Client: The target is 50S ribosomal protein L7ae from Tumebacillus: MNDGRIYNLLGLAMRAGALTAGNDACMSSVRSGKAALAVIASDTGGNAKKKYADKCKHYGVPLVELGTKDSLGHAVGKAQNAILVLTDRGFAHRILQLTGENIGGEAH

The starting nanobody, numbered sequentially along its chain, is: QVQLVESGGGLAQAGGSLRLSCAASGRTFGTTIMAWFRQPPGKEREFVAAGLEGFGITYYADSVKGRFTISRDNAKNTVYLQMNSLKPEDTAVYYCAASRIISVNLRKRMDYWGQGTQVTVSS

Computed backbone of the complex, before any changes:
Amino acid sequence: MNDGRIYNLLGLAMRAGALTAGNDACMSSVRSGKAALAVIASDTGGNAKKKYADKCKHYGVPLVELGTKDSLGHAVGKAQNAILVLTDRGFAHRILQLTGENIGGEAH
Amino acid sequence: QVQLVESGGGLAQAGGSLRLSCAASGRTFGTTIMAWFRQPPGKEREFVAAGLEGFGITYYADSVKGRFTISRDNAKNTVYLQMNSLKPEDTAVYYCAASRIISVNLRKRMDYWGQGTQVTVSS
């Protein structure tokens, strides 16, 4: 299942210092050009998703929706987390590739 | 605020080729995901291909890998689907779509849809 590999990469990125968590830090990273990829939990509220979609589009940062606040939190050693930013293009590229392997999984 | 217009559909013979175009009017989609879906007769709309502009990443349904190629011309705000080695089962209405958010559930996440263009492949 590609989800397990993605969560492993998030954990590795955290340990490598290539991952930022938390709303203020993630927004700062997107605005400053450090963000290579933003990841938002699927159960995040619509207003927050719109905010990040608008900002990521403005600053040229891809935005991926995956997991839940619970699963993203656990991947980075927290109870919950709505938003993550990857600051390394290598991790970002690999996560995007794995996300693509799951595209179309609900073709019904 | 964005309109997607497909063109290039029509009748083809099995083994033949067609190129579909999707012109986006309005704002440029520099960081959006652009995708093609199709709806075969009597079936639900299914994913065909998608591309992430600026990252060199493309996604394809297994049924079209190696035969179809998605590409993009940012100067024209146009996405293309080159369809080679066409088969009768490729017969469908083809839809262009766009989203600001990348998700494994692309069909649910597409913000904009075109009206579709018919592709018919005869044996």

Consultant: All structures and binding effects here are computed estimates that only experiments could confirm.

Client: What does I102V do in the binder's CDR3?

Consultant: It is predicted to diminish binding, so the starting design remains the template. Both residues form backbone hydrogen bonds with target L63 and E65 and rest against V64. The contacts don't explain the loss.

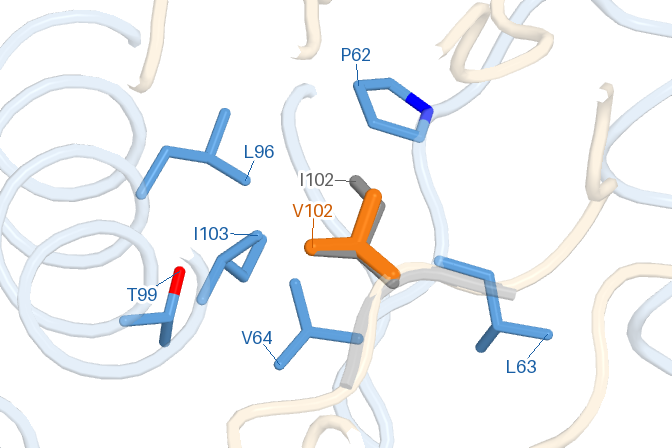
I102V beside target P62, L63 and V64, with the old side chain gray, the new one orange and target residues blue. In every panel, a dashed line is a polar contact in that particular model; the discussion ignores those that don't recur across predictions.

Client: And T31S/F55Y/V104A?

Consultant: This step is predicted to boost binding and becomes the template. In CDR2, Y55 keeps phenylalanine's contacts with target P62, R89 and L96, adds A92 and H93, and hydrogen-bonds to the backbone of A36. That plausibly helps, since tyrosine adds a polar anchor to the same ring, but the swaps share the credit. Binder S31 loses its contact with target G60, while A104 stays against target N102 but drops a backbone bond.

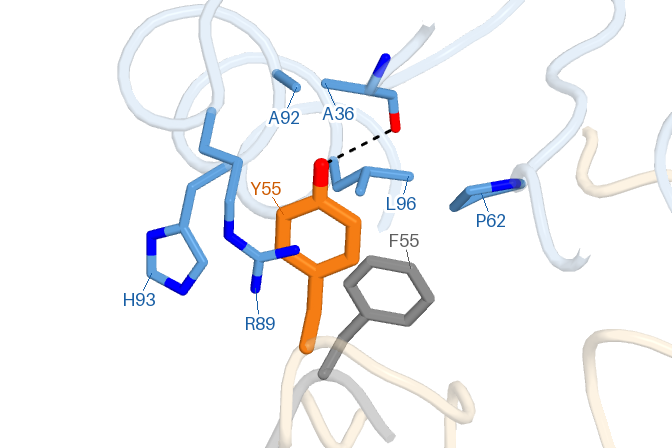
F55Y with target A36, P62, R89, H93 and L96.

Client: How does F29M/Y59N/R100F fare?

Consultant: Predicted binding diminishes sharply, and the binder shifts position. Y59 hydrogen-bonds to the backbone of target L96 and lies against target G100 and I103; the shorter asparagine loses that hold. Binder F100 meets target C56 and K57 but cannot keep arginine's salt bridge to D54. Binder position 29 contributes little contact either way.

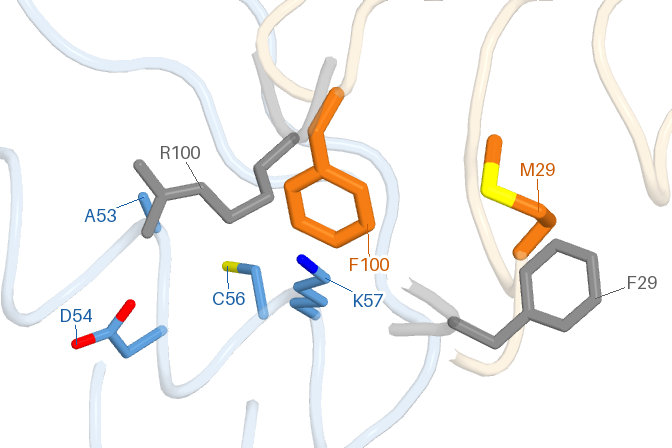
R100F and F29M near target A53, D54, C56 and K57.

Client: What about F29S/G54A/N105R?

Consultant: The predictions show a boost in binding, and this becomes the template. The swapped sites hardly explain it: S29 only grazes target K57, A54 keeps glycine's backbone bond to target R89, and R105 finds no lasting partner. Binder R27 does gain a backbone hydrogen bond to K57, so CDR1 may sit better.

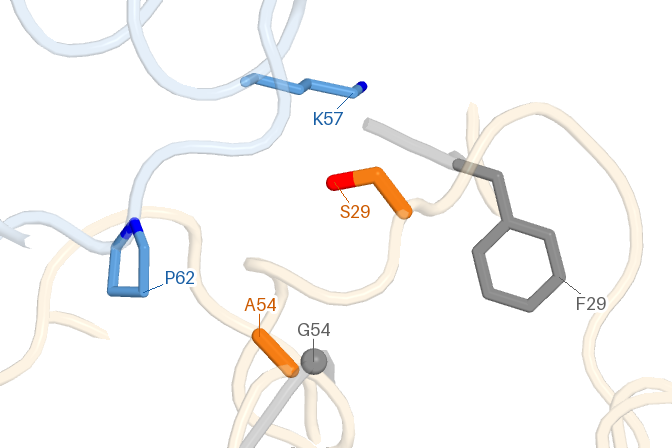
G54A and F29S near target K57 and P62.

Client: Suppose we make S29F/Y55F/I57A?

Consultant: That is predicted to diminish binding greatly. Without the hydroxyl, F55 loses the bond to target A36, and it also leaves P62. Alanine is too short to replace I57 against target H93 and L96, and F29 makes no stable contact. CDR2's weaker hold on this partly hydrophobic patch is a likely cause.

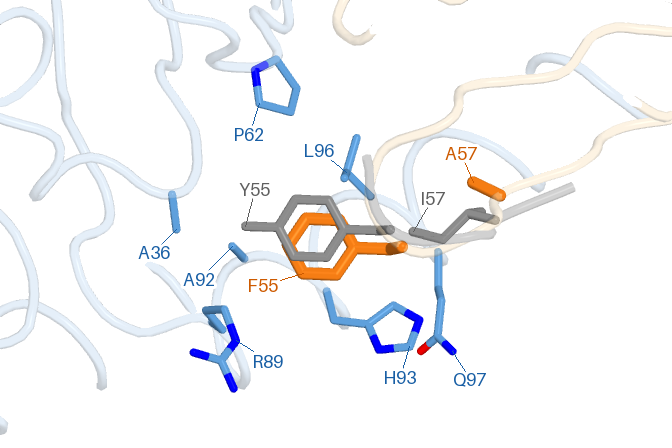
Y55F and I57A with target A36, P62, H93 and L96.

Client: What comes of L52Q/R100Y/Y112L?

Consultant: Binding is predicted to diminish. Polar Q52 keeps target P62 but loses L96, a natural partner for leucine. Binder Y100 retains target K57 while giving up A53 and the D54 salt bridge. L112 loses what was only a faint touch on K57.

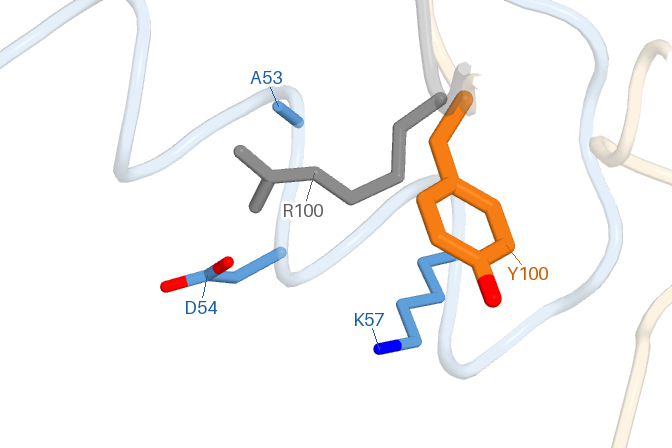
R100Y near target A53, D54 and K57.

Client: And L106D alone?

Consultant: It is predicted to diminish binding. This CDR3 leucine rests against target I103, whereas aspartate holds on to nothing, and binder Y59 loses I103 too. A charged group probably suits that hydrophobic spot poorly.

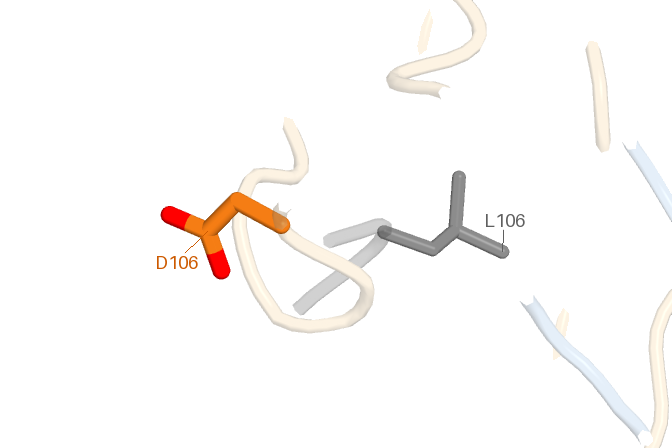
L106D, with the old binder laid onto the new pose and no target residue close enough to draw.

Client: How about I101Y/S103M/R109Y in CDR3?

Consultant: This step is predicted to diminish binding heavily, and the pose moves. I101 contacts target A53, L63 and E65, but tyrosine keeps only A53. Target E65 also loses its hydrogen bond from binder S103, its salt bridge with R109 and its backbone bond with I102. M103 still touches it, but presumably cannot replace that polar network.

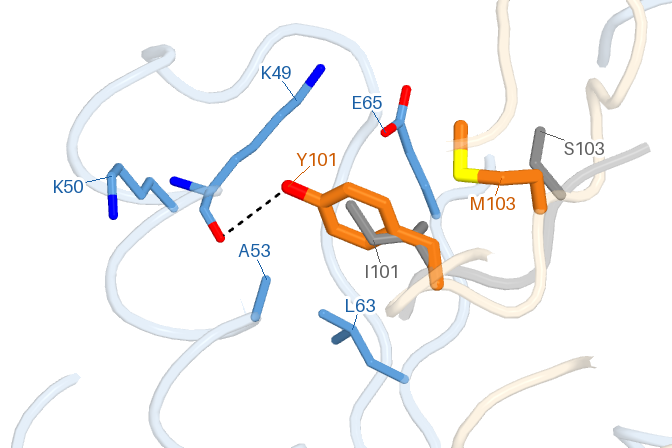
I101Y and S103M near target A53, L63 and E65.

Client: What happens with Y55V/I57T/R109Y?

Consultant: Modelled binding diminishes steeply. V55 still reaches target H93 and L96 but loses A36, P62, R89 and A92, and T57 no longer engages the target. Y109 hydrogen-bonds to target K49 and E65, which apparently cannot offset the lost salt bridge and smaller CDR2 side chains.

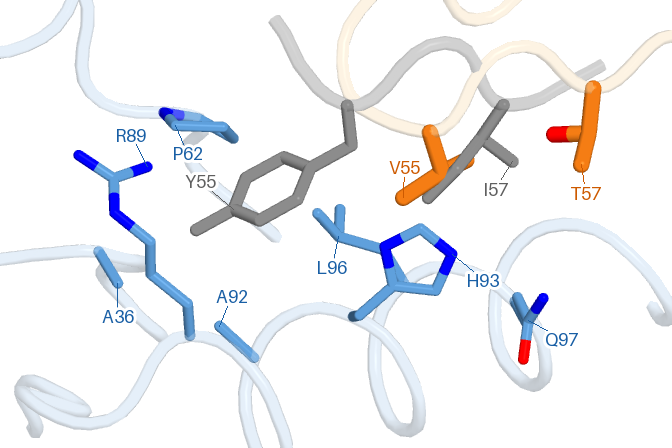
Y55V and I57T with target A36, P62, R89, H93 and L96.

Client: And Y55N/A104G/L106A?

Consultant: These swaps are predicted to diminish binding, with a shift in pose. N55 only brushes target L96, leaving the ring's other contacts unfilled. Binder G104 loses alanine's firm contact with target N102, although A106 still reaches target I103. The missing ring is a reasonable suspect.

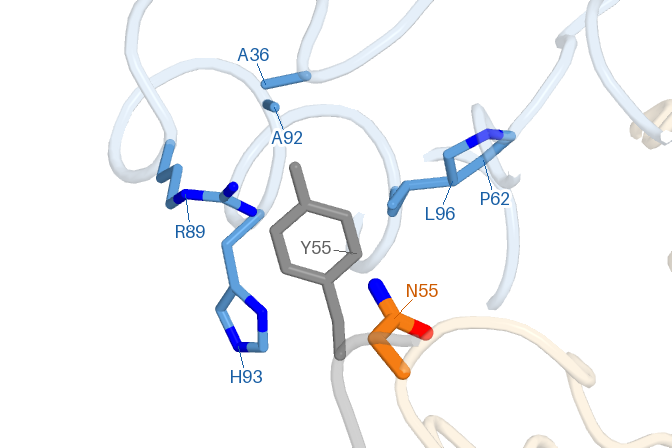
Y55N with target A36, P62, R89, H93 and L96.

Client: What does R100G do by itself?

Consultant: It is predicted to boost binding and becomes the template. Arginine's contacts with target A53 and K57 and its salt bridge to D54 disappear, so that bridge appears dispensable. Glycine hardly meets the target, but binder A54 gains contact with target P62. Removing the side chain may relieve crowding or let CDR3 bend more comfortably.

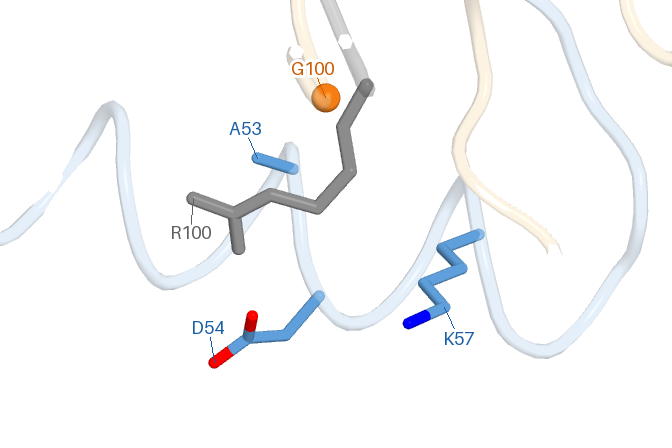
R100G near target A53, D54 and K57.

Client: What about R27A/I101Y/A104G?

Consultant: A large fall in binding is predicted. A27 keeps the backbone bond to target K57, and binder G104 again loosens its contact with target N102. Y101 keeps target A53 and adds L63 and K49, including a bond to K49's backbone, but leaves E65. The ring may fit less well than isoleucine, though no step tests it alone.

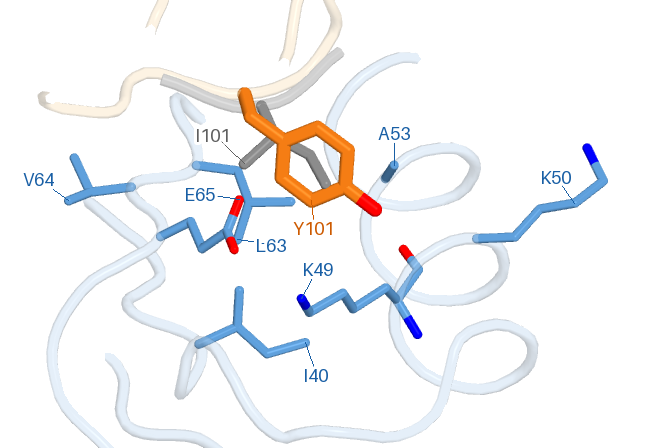
I101Y with target K49, A53, L63 and E65.

Client: How does G30T/Y55K/R105E turn out?

Consultant: It is predicted to diminish binding. K55 hydrogen-bonds to the backbone of target G60 and keeps P62, but abandons A36, R89, H93 and L96. A flexible, charged chain seems a poor substitute for the ring. Binder T30 and E105 only skim the target.

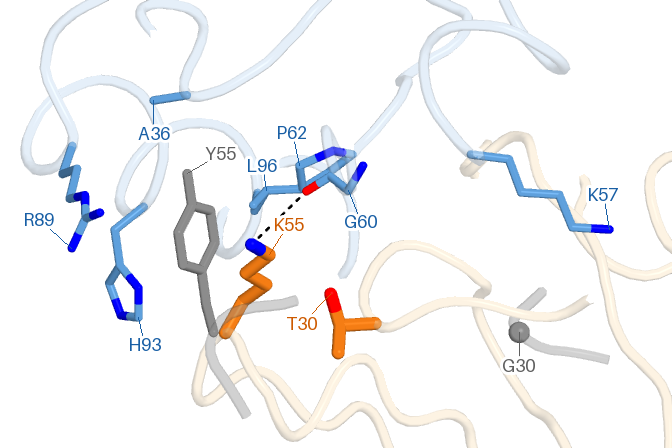
Y55K and G30T near target A36, G60, P62 and L96.

Client: And I102V on the current template?

Consultant: This time predicted binding is essentially unchanged, and the template keeps isoleucine. Valine preserves the backbone bonds to target L63 and E65 and the V64 contact, while losing packing against P62 and L63. The same swap can evidently matter differently in another background, for reasons the contacts don't reveal.

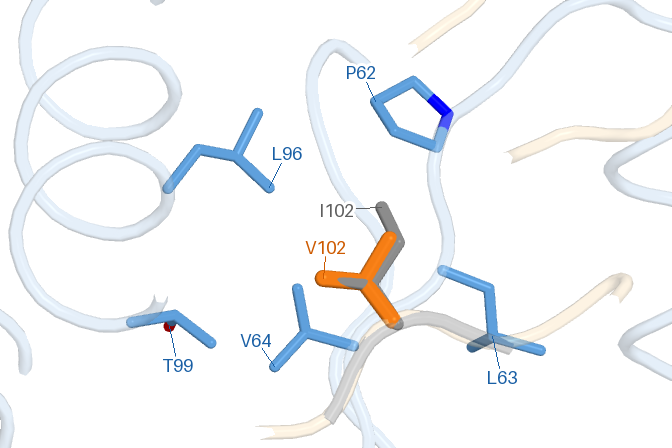
I102V beside target P62, L63 and V64.

Client: What follows from G100S/I102L/R109D?

Consultant: The combination is predicted to diminish binding markedly. D109 loses arginine's salt bridge and packing with target E65, and its negative charge may be repelled there. L102 keeps the backbone bonds but trades side-chain contacts with target P62 and L63 for T99 and I103. Binder S100 makes only glancing contact.

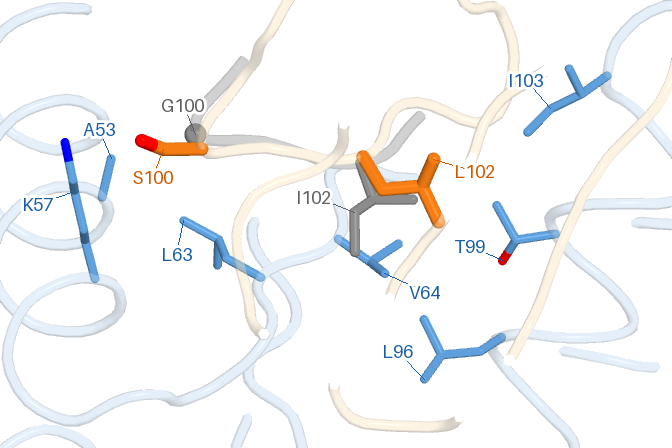
I102L and G100S near target A53, L63, V64, T99 and I103.

Client: And G100S alone?

Consultant: Predicted binding diminishes, though less than with all three swaps. Serine only grazes target A53, K57 and L63, and binder A54 loses target P62. Since glycine outdoes both serine and arginine, the loop may need its flexibility or its lack of a side chain.

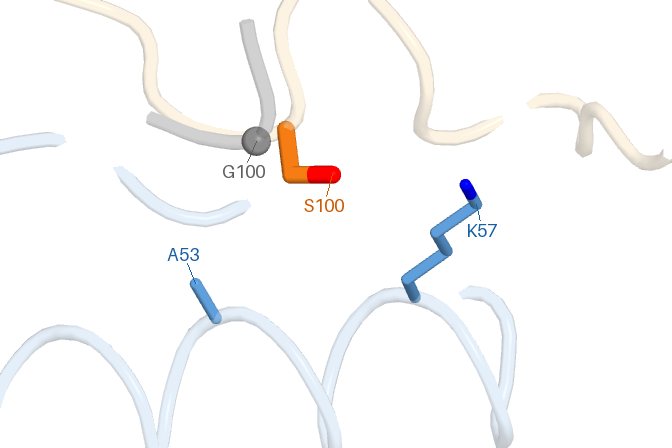
G100S near target A53 and K57.

Client: What about E53W/Y55F/R109Y?

Consultant: That step is predicted to diminish binding substantially. Binder position 53 has no lasting contact before or after. F55 keeps the ring's packing but loses the bond to target A36. Y109 hydrogen-bonds to target K49 and E65, and binder R105 takes over the E65 salt bridge while nearing the like-charged K49. These new contacts apparently fail to compensate.

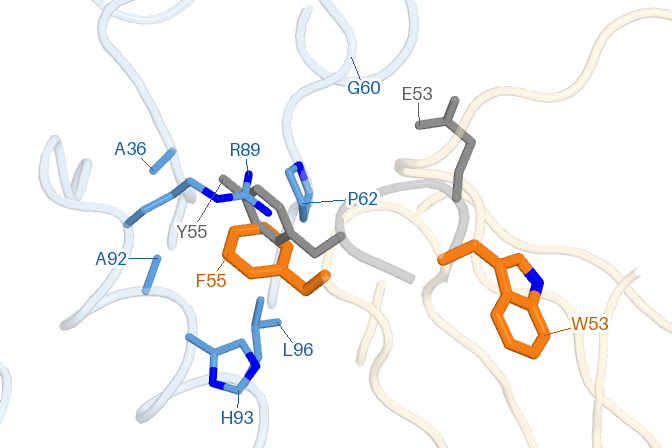
Y55F and E53W near target A36, P62, R89, H93 and L96.

Client: Which design comes out best?

Consultant: The template carrying F29S/T31S/G54A/F55Y/R100G/V104A/N105R is predicted to bind far better than the start, with a confidently modelled interface.

Its sequence is: QVQLVESGGGLAQAGGSLRLSCAASGRTSGSTIMAWFRQPPGKEREFVAAGLEAYGITYYADSVKGRFTISRDNAKNTVYLQMNSLKPEDTAVYYCAASGIISARLRKRMDYWGQGTQVTVSS

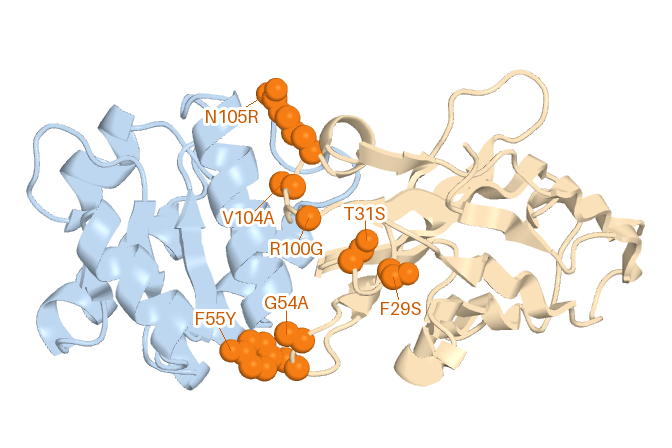
The final complex, with the target pale blue, the binder pale orange and side chains that differ from the start as orange spheres.

Client: What does this target want from a binder?

Consultant: The predictions favor a tyrosine at binder position 55, covering target P62, R89, H93 and L96 and hydrogen-bonding to the backbone of A36. They favor hydrophobic L52 and I57 against target L96, with Y59 bonding to its backbone and joining F47 and L106 on target I103.

In CDR3, they favor glycine at 100, isoleucine at 101, and isoleucine, or in this template valine, at 102, whose backbone pairs with target L63 and E65. R109 supplies a positive partner for E65.

They disfavor aspartate at binder 106 and serine at 100. Replacing Y55, shortening I57, putting a ring at 101 and removing R109's charge also look best avoided, although that evidence comes from combined swaps.